The nanobody covered a stretch of β-strand on CopZ, a copper chaperone from Nocardioidaceae, along with the adjoining loops and part of a helix. This surface is rich in valine and leucine, with several arginines nearby.

Target sequence: MMRDTPRTFVGSVVLLLEAPVGRRTAEDLPAAIGALPGIVRCEVDVAAATLVVTAEDPVERADVVAAVERLGCRVRR

Starting nanobody: QVQLVESGGGSVQAGGSLRLSCAASGQTDSIAVLGWFRQAPGKEREGVAALDTLSGSTYYADSVKGRFTVSLDNAKNTVYLQMNSLKPEDTALYYCAADTFIDLDDIFGLDYEYWGQGTQVTVSA

The predicted pose of the binder on its target:
């Protein structure tokens, strides 16, 4: 399909979350994101409502978004 | 969806200045990074400057550092590129780009999600 190629990343990316980010969600996000193949780090900044994700192998951006949303948190749209 | 429209290109003599504008519209709250890229005839597109919309951090290619300044007017959803001390090698089609993720290890990667149509800058010797 035109321009529907999966977007991937290696290295560190920052994405924006919708505030507020619950403390329980912030505690659970690193493990949930870290379970994705290729992810080696995940850091949440609750005050900034940001997520920093580090991959050593290619990871689809959509998989990160889906994992965030499974915890009831939303990526800013 | 985000739409980007560049303006402000033109012709100038070496040593001169220009300011480019890029008006963003649509779902602009989702934009995490705004970048300026350029492509000269026969060359690959290259990053020039970028701005992290959350922290305000700015990034510059070595070839333009100290001469170009990127800034953002949130009220107008408009990013600017102030280009001073222009050189003939700055001649290029300049593109505005936006992305919903900030790739910290490749801020000038060419896989930004949204692109404008470009505005021409021509610098005469």
């Amino acid at each position: 399909m035109m321009r529907d190629t999966p977007r991937t990343f290696v290295g560190s990316v920052v994405l924006l979350l919708e505030a507020p980010v619950g403390r329980r969600t912030a505690e659970d996000l690193p493990a949930a994101i870290g379970a994705l193949p290729g992810i080696v780090r995940c850091e949440v900044d609750v005050a900034a409502a940001t997520l920093v994700v580090t991959a050593e192998d290619p990871v689809e951006r959509a998989d990160v978004v889906a994992a965030v949303e499974r915890l009831g948190c939303r990526v800013r749209r | 969806q985000v739409q980007l429209v560049e303006s402000g290109g033109g012709s100038v003599q070496a040593g001169g200045s220009l300011r480019l504008s890029c008006a963003a519209s649509g779902q602009t709250d989702s934009i995490a990074v705004l970048g300026w890229f350029r492509q000269a005839p026969g060359k690959e597109r290259e990053g020039v400057a970028a701005l992290d919309t959350l922290s305000g951090s700015t990034y510059y290619a070595d070839s333009v550092k100290g001469r170009f300044t990127v800034s953002l007017d949130n009220a107008k959803n408009t990013v600017y590129l102030q280009m001073n001390s222009l050189k003939p090698e700055d001649t290029a089609l300049y593109y505005c780009a936006a992305d919903t993720f900030i790739d910290l290890d490749d801020i000038f990667g060419l896989d930004y999600e949204y692109w404008g149509q470009g505005t021409q800058v021509t610098v005469s010797a």

All structures and binding effects described here were computed, not measured. Residues are numbered sequentially along each chain, not by an antibody scheme.

At the start, binder I102 and L104 in CDR3 paired their backbones with target V14 and S12. Binder F101 lay between that strand and the helix, while D99 and E113 formed salt bridges with target arginines. CDR1 and CDR2 touched target L16, T50 and R77.

## Mutant 1: D103N

D103N, in CDR3, scored above the starting design and became the running best. The aspartate had rested against target V13. Asparagine kept that contact and added a hydrogen bond to the backbone of target V10, although binder F101 lost touch with target V65. An amide can donate a hydrogen bond where a carboxylate cannot, and a neutral group was probably also easier to accommodate beside valine.

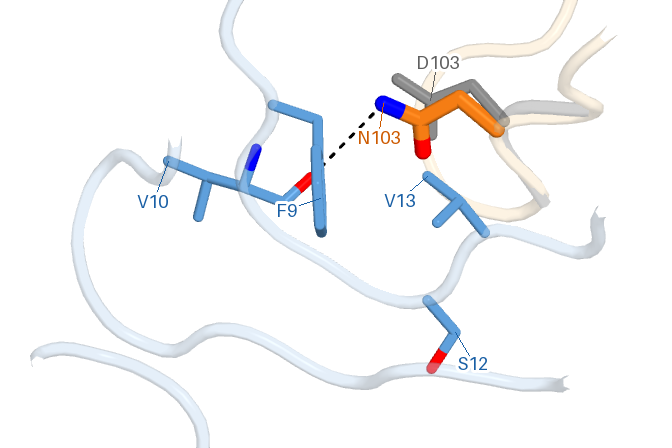
D103N near target F9, V10, S12 and V13, with the old side chain in gray, the new one in orange and target residues in blue. Throughout, dashed lines are the polar contacts of just the one model drawn; the discussion ignores those that don't recur across predictions.

## Mutant 2: D99G

With D99G in CDR3, the design scored far below the running best. The aspartate had formed salt bridges with target R7 and R61, and the mutant could not be placed reliably on CopZ. Losing the charge pairing is the likely cause, though glycine may also have loosened the loop.

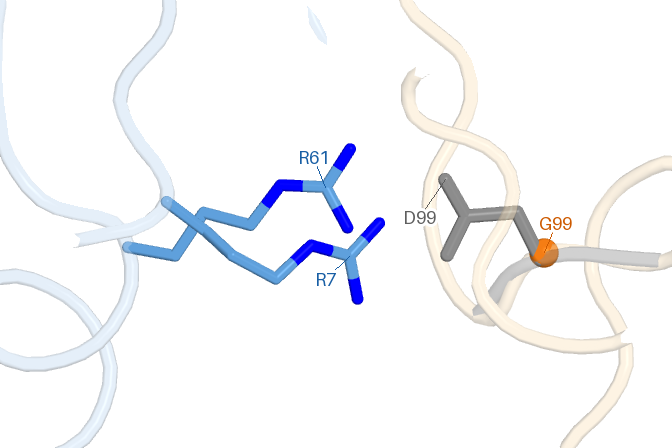
D99G laid onto the earlier design's pose, with target R7 and R61.

## Mutant 3: F101N

The CDR3 mutation F101N scored far below the running best. The phenyl ring had lain against target V13, L15 and R61, and with asparagine no dependable model of the complex emerged. A small polar amide presumably could not fill this largely hydrophobic site.

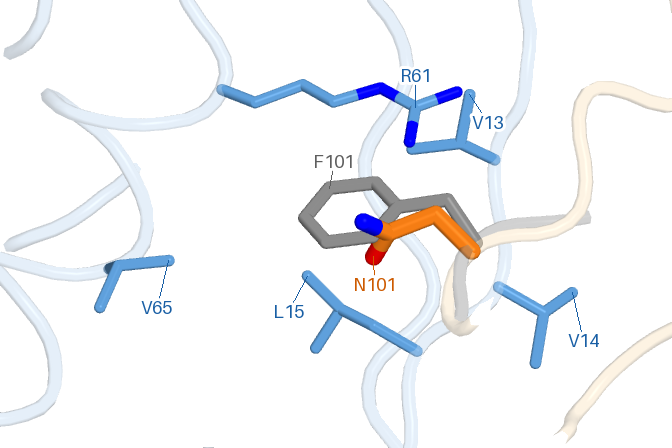
F101N superimposed on the earlier design's pose, among target V13, V14, L15, R61 and V65.

## Mutant 4: S55G

S55G, in CDR2, scored above the running best and was carried forward with D103N. Neither serine nor glycine made a lasting contact with CopZ. Elsewhere, binder D29 met target R76 and binder L54 reached target V14, while binder D105 drew away from target G11. The benefit was probably indirect, perhaps because glycine let the loop settle more comfortably.

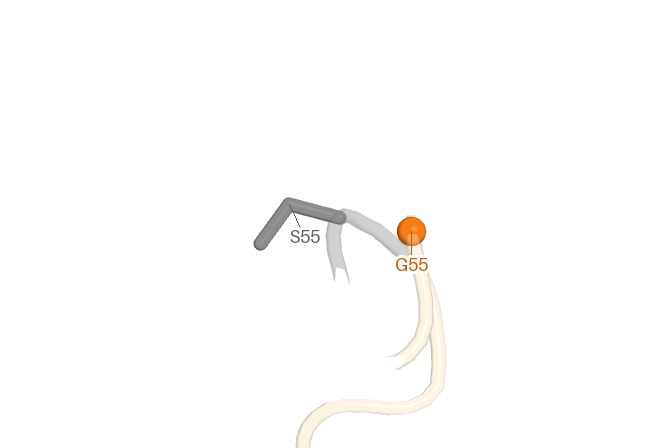
S55G, with no target residue near enough to be drawn.

## Mutant 5: D105H

D105H, in CDR3, scored below the running best. The aspartate had hydrogen-bonded to the backbone of target S12, whereas histidine merely leaned on G11 and S12. A compact carboxylate seemed to suit the start of this strand better than an imidazole ring.

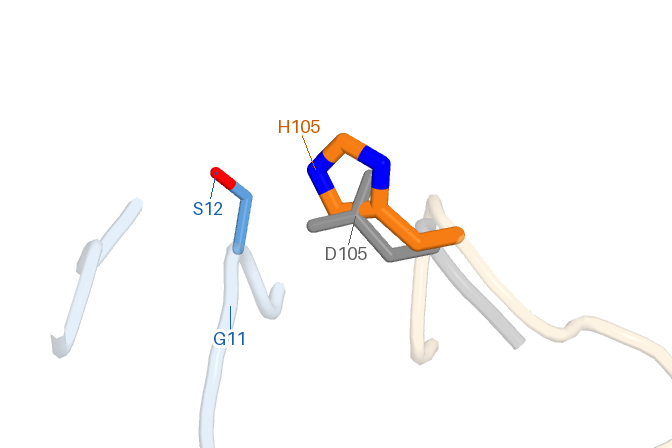
D105H beside target G11 and S12.

## Mutant 6: F101W

The F101W mutant scored far above the running best and replaced it. In the preceding model, phenylalanine had touched target V13, L15, R61 and V65. Tryptophan retained V13, L15 and R61, exchanged V65 for V64 and reached F9, suggesting that the larger indole filled the space between strand and helix more completely.

The periphery shifted too. Binder S30 took over from D29 against target R76, and binder D105 regained target G11. Binder A32 and L54 lost their contacts with target L16 and V14, respectively.

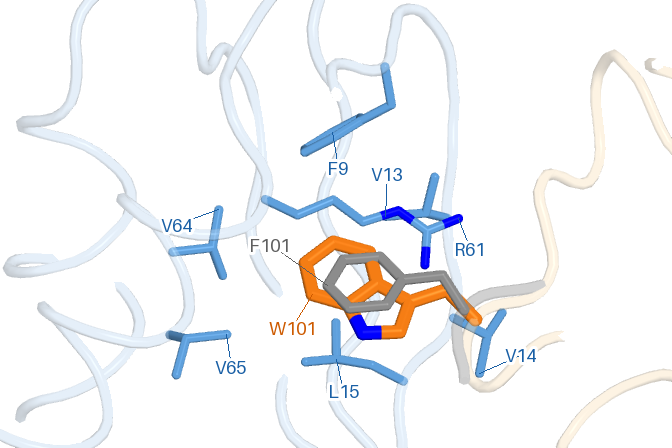
F101W among target F9, V13, V14, L15, R61, V64 and V65.

## Mutant 7: N103L

N103L scored above the running best and was kept, alongside S55G/F101W. Leucine gave up the asparagine's hydrogen bond to target V10 but stayed against V13. Further along CDR3, binder D111 gained salt bridges with target R7 and R61. A better hydrophobic match to the valine, together with this charge pairing, apparently outweighed the lost bond.

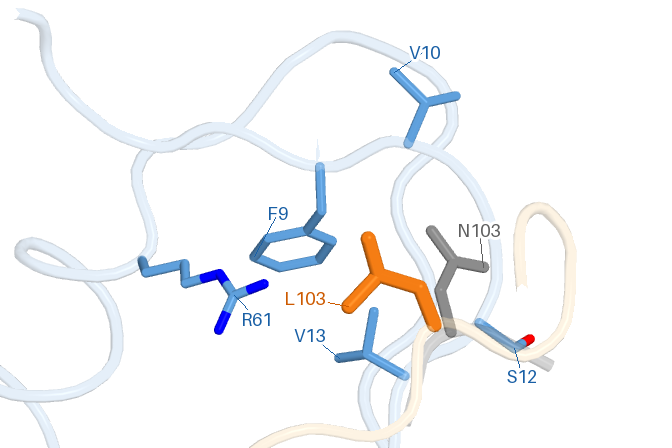
N103L with target F9, V10, S12, V13 and R61.

## Mutant 8: D99Y

D99Y scored far below the running best. Tyrosine cannot reproduce the aspartate's salt bridges with target R7 and R61, and the prediction yielded no trustworthy binding arrangement. Since a bulky ring and a glycine both fared so poorly here, the missing negative charge is the simplest shared explanation.

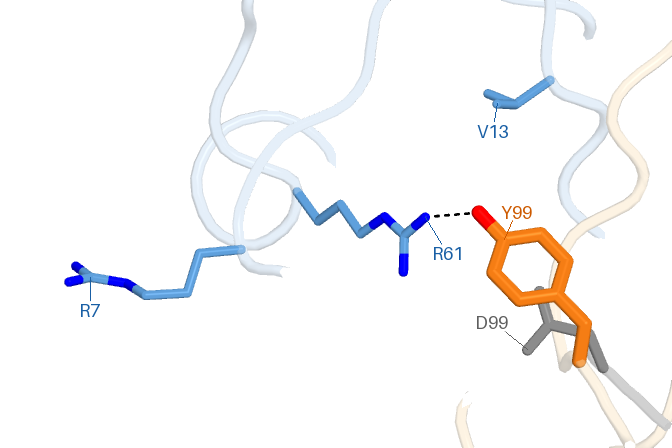
D99Y near target R7, V13 and R61.

## Mutant 9: L54Y

In CDR2, L54Y scored below the running best. Tyrosine sat against target L16 just as leucine had. Binder A32 regained target L16, and binder S30 lost its packing against target R76. These small exchanges do not clearly explain the drop, though the larger ring found no new partner.

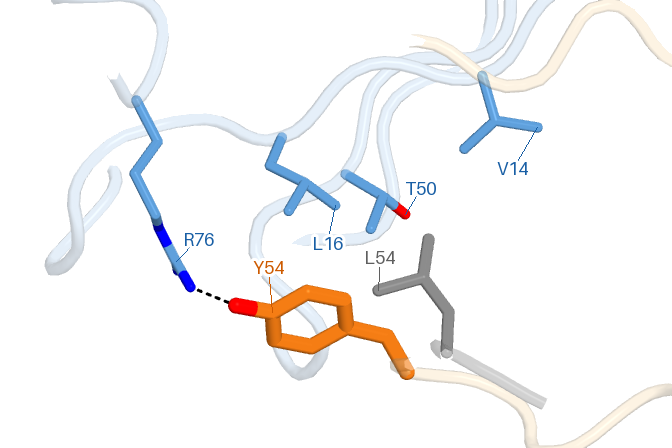
L54Y with target V14, L16, T50 and R76.

## Mutant 10: D105H

D105H, now in a background containing W101 and L103, scored below the running best. This time histidine matched the aspartate's contacts, touching target G11 and hydrogen-bonding to the S12 backbone. A lost hydrogen bond therefore cannot account for both histidine results. The aspartate's charge or size may have mattered, but the contacts do not settle it.

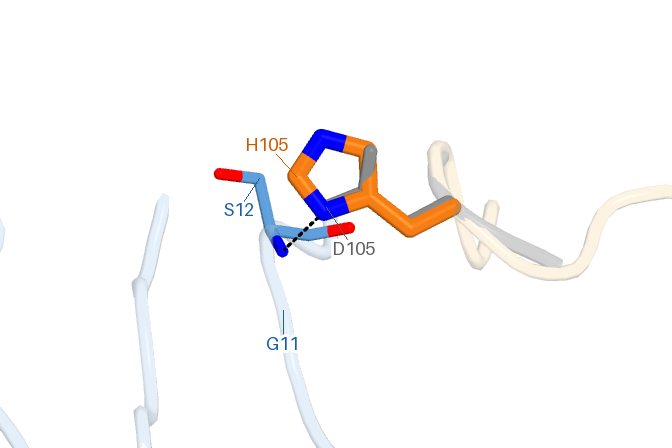
D105H next to target G11 and S12.

## Mutant 11: L54I

L54I scored about level with the running best, so leucine stayed. Isoleucine preserved the contact with target L16 and added one with T50, without a clear predicted benefit. This patch seemed to accept either aliphatic shape.

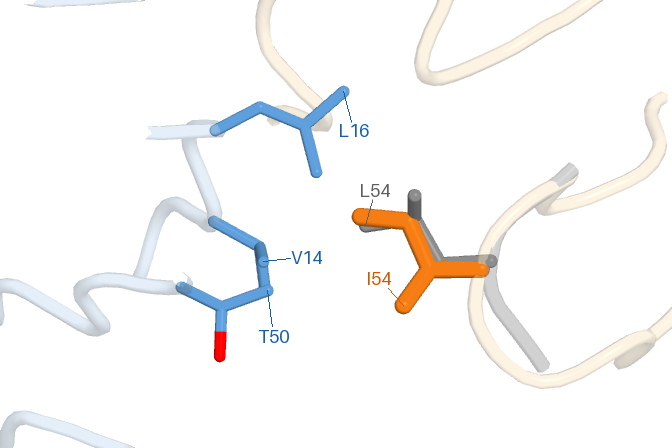
L54I beside target V14, L16 and T50.

## Mutant 12: D111A

The design with D111A in CDR3 scored below the running best. The aspartate had engaged target R7 and R61 through both salt bridges and hydrogen bonds from its own backbone. Alanine retained only the backbone bond to R7, which suggests that the carboxylate helped hold this part of the loop against the arginines.

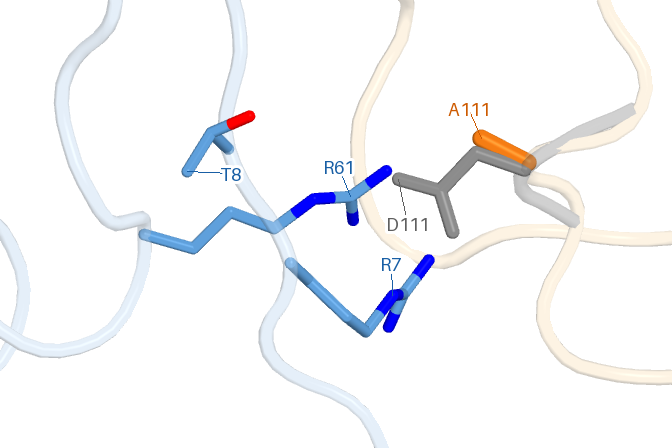
D111A with target R7, T8 and R61.

## Mutant 13: W101F

The reversion W101F scored below the running best. Phenylalanine kept target V13, L15 and R61 and returned to V65, but no longer reached F9 or V64. Binder D99 and E113 also lost their salt bridges with target R7. New packing by binder A32, L54 and D111, against target L16, T50 and R7 respectively, did not compensate. The indole may thus have supported the neighbouring charge network as well as filling its own site.

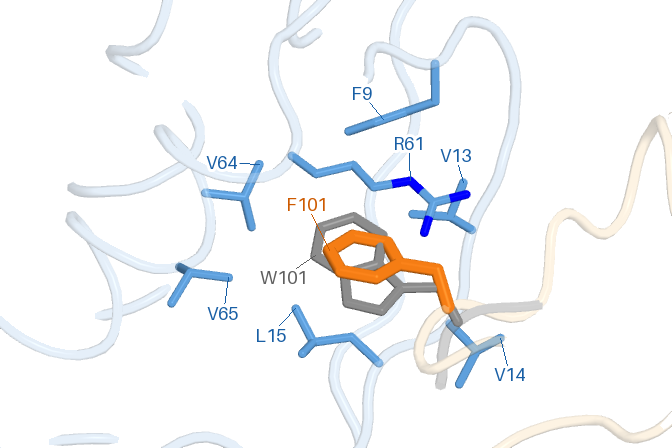
W101F among target F9, V13, V14, L15, R61, V64 and V65.

## Mutant 14: D111E

D111E scored below the running best. Although glutamate preserved the charge, it lost the aspartate's salt bridges with target R7 and R61 and, like alanine, kept only the backbone hydrogen bond to R7. The extra methylene probably put the carboxylate out of register with the arginines.

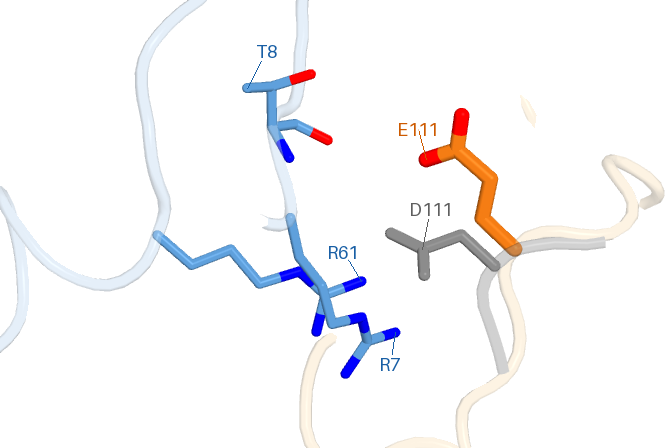
D111E near target R7, T8 and R61.

## Mutant 15: D111H

With D111H, the nanobody scored below the running best. Histidine only grazed target R7 and R61, where aspartate had made salt bridges and backbone hydrogen bonds. A new contact between binder L103 and target F9 did not make up the difference. Taken with alanine and glutamate, this pointed to a preference for both negative charge and short reach.

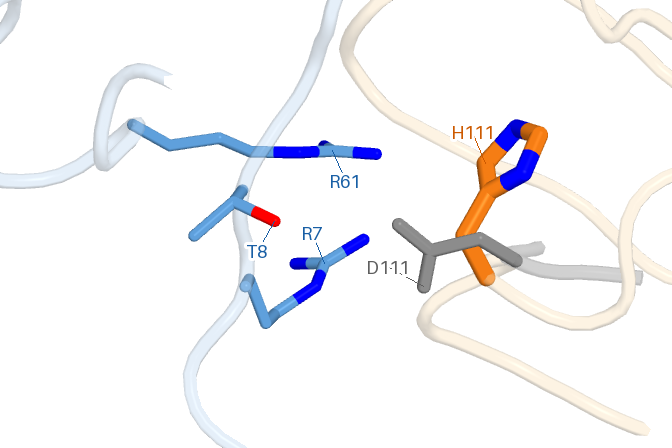
D111H beside target R7, T8 and R61.

## Mutant 16: L103H

L103H scored below the running best. Histidine stayed against target V13 and hydrogen-bonded to the V10 backbone, as asparagine had, and binder A32 regained target L16. However, binder D111 lost its salt bridges with target R7 and R61. Those bridges had appeared with leucine at position 103, so leucine may have helped partly by positioning the rest of CDR3.

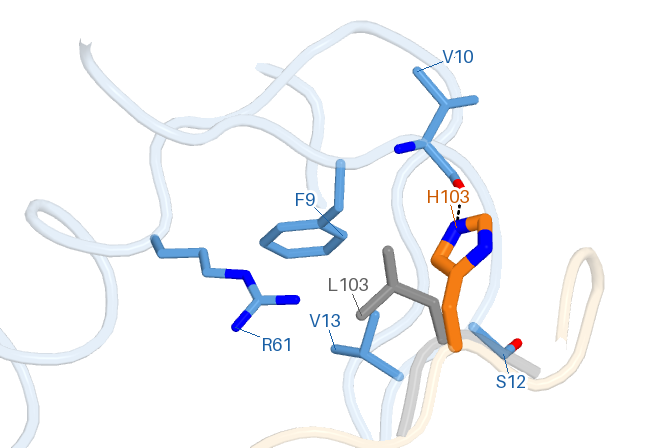
L103H with target F9, V10, S12, V13 and R61.

## The final design

The best design overall was mutant 7, which carried S55G/F101W/D103L relative to the start, with position 103 having passed through asparagine. It scored far above the starting nanobody, and its interface was predicted with confidence.

Final sequence: QVQLVESGGGSVQAGGSLRLSCAASGQTDSIAVLGWFRQAPGKEREGVAALDTLGGSTYYADSVKGRFTVSLDNAKNTVYLQMNSLKPEDTALYYCAADTWILLDDIFGLDYEYWGQGTQVTVSA

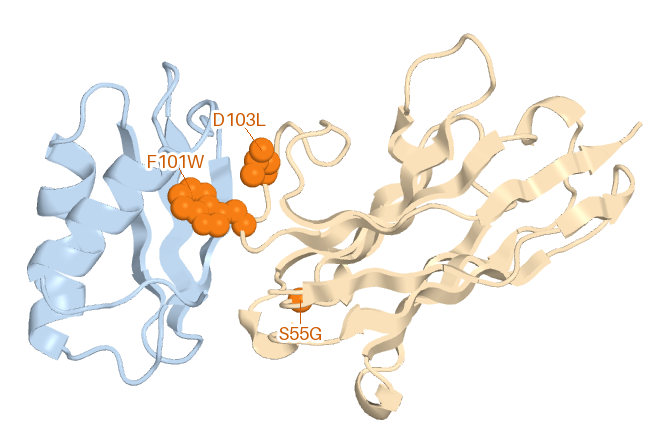
The final complex, with CopZ in pale blue, the nanobody in pale orange and the side chains that differ from the start as orange spheres.

## What CopZ wants from a binder

The predictions favored a CDR3 that paired its backbone with the target strand through I102 and L104, neither of which was mutated, and anchored itself with a large aromatic at 101. Tryptophan did best there, spanning target F9, V13, L15, R61 and V64. At binder 103, leucine against target V13 was preferred even to residues that added a hydrogen bond.

Around this hydrophobic core, the models favored aspartates at binder 99 and 111 facing target R7 and R61, with the unmutated binder E113 also pairing with R7. Aspartate was likewise preferred to histidine at binder 105, beside the target S12 backbone. In CDR2, leucine or isoleucine at 54 suited target L16, and glycine did better than serine at 55.

The changes predicted to cost most were removing the acid at binder 99 and putting a small polar residue at 101. The predictions also advised against alanine, glutamate or histidine at 111, histidine at 103 or 105, and tyrosine at 54.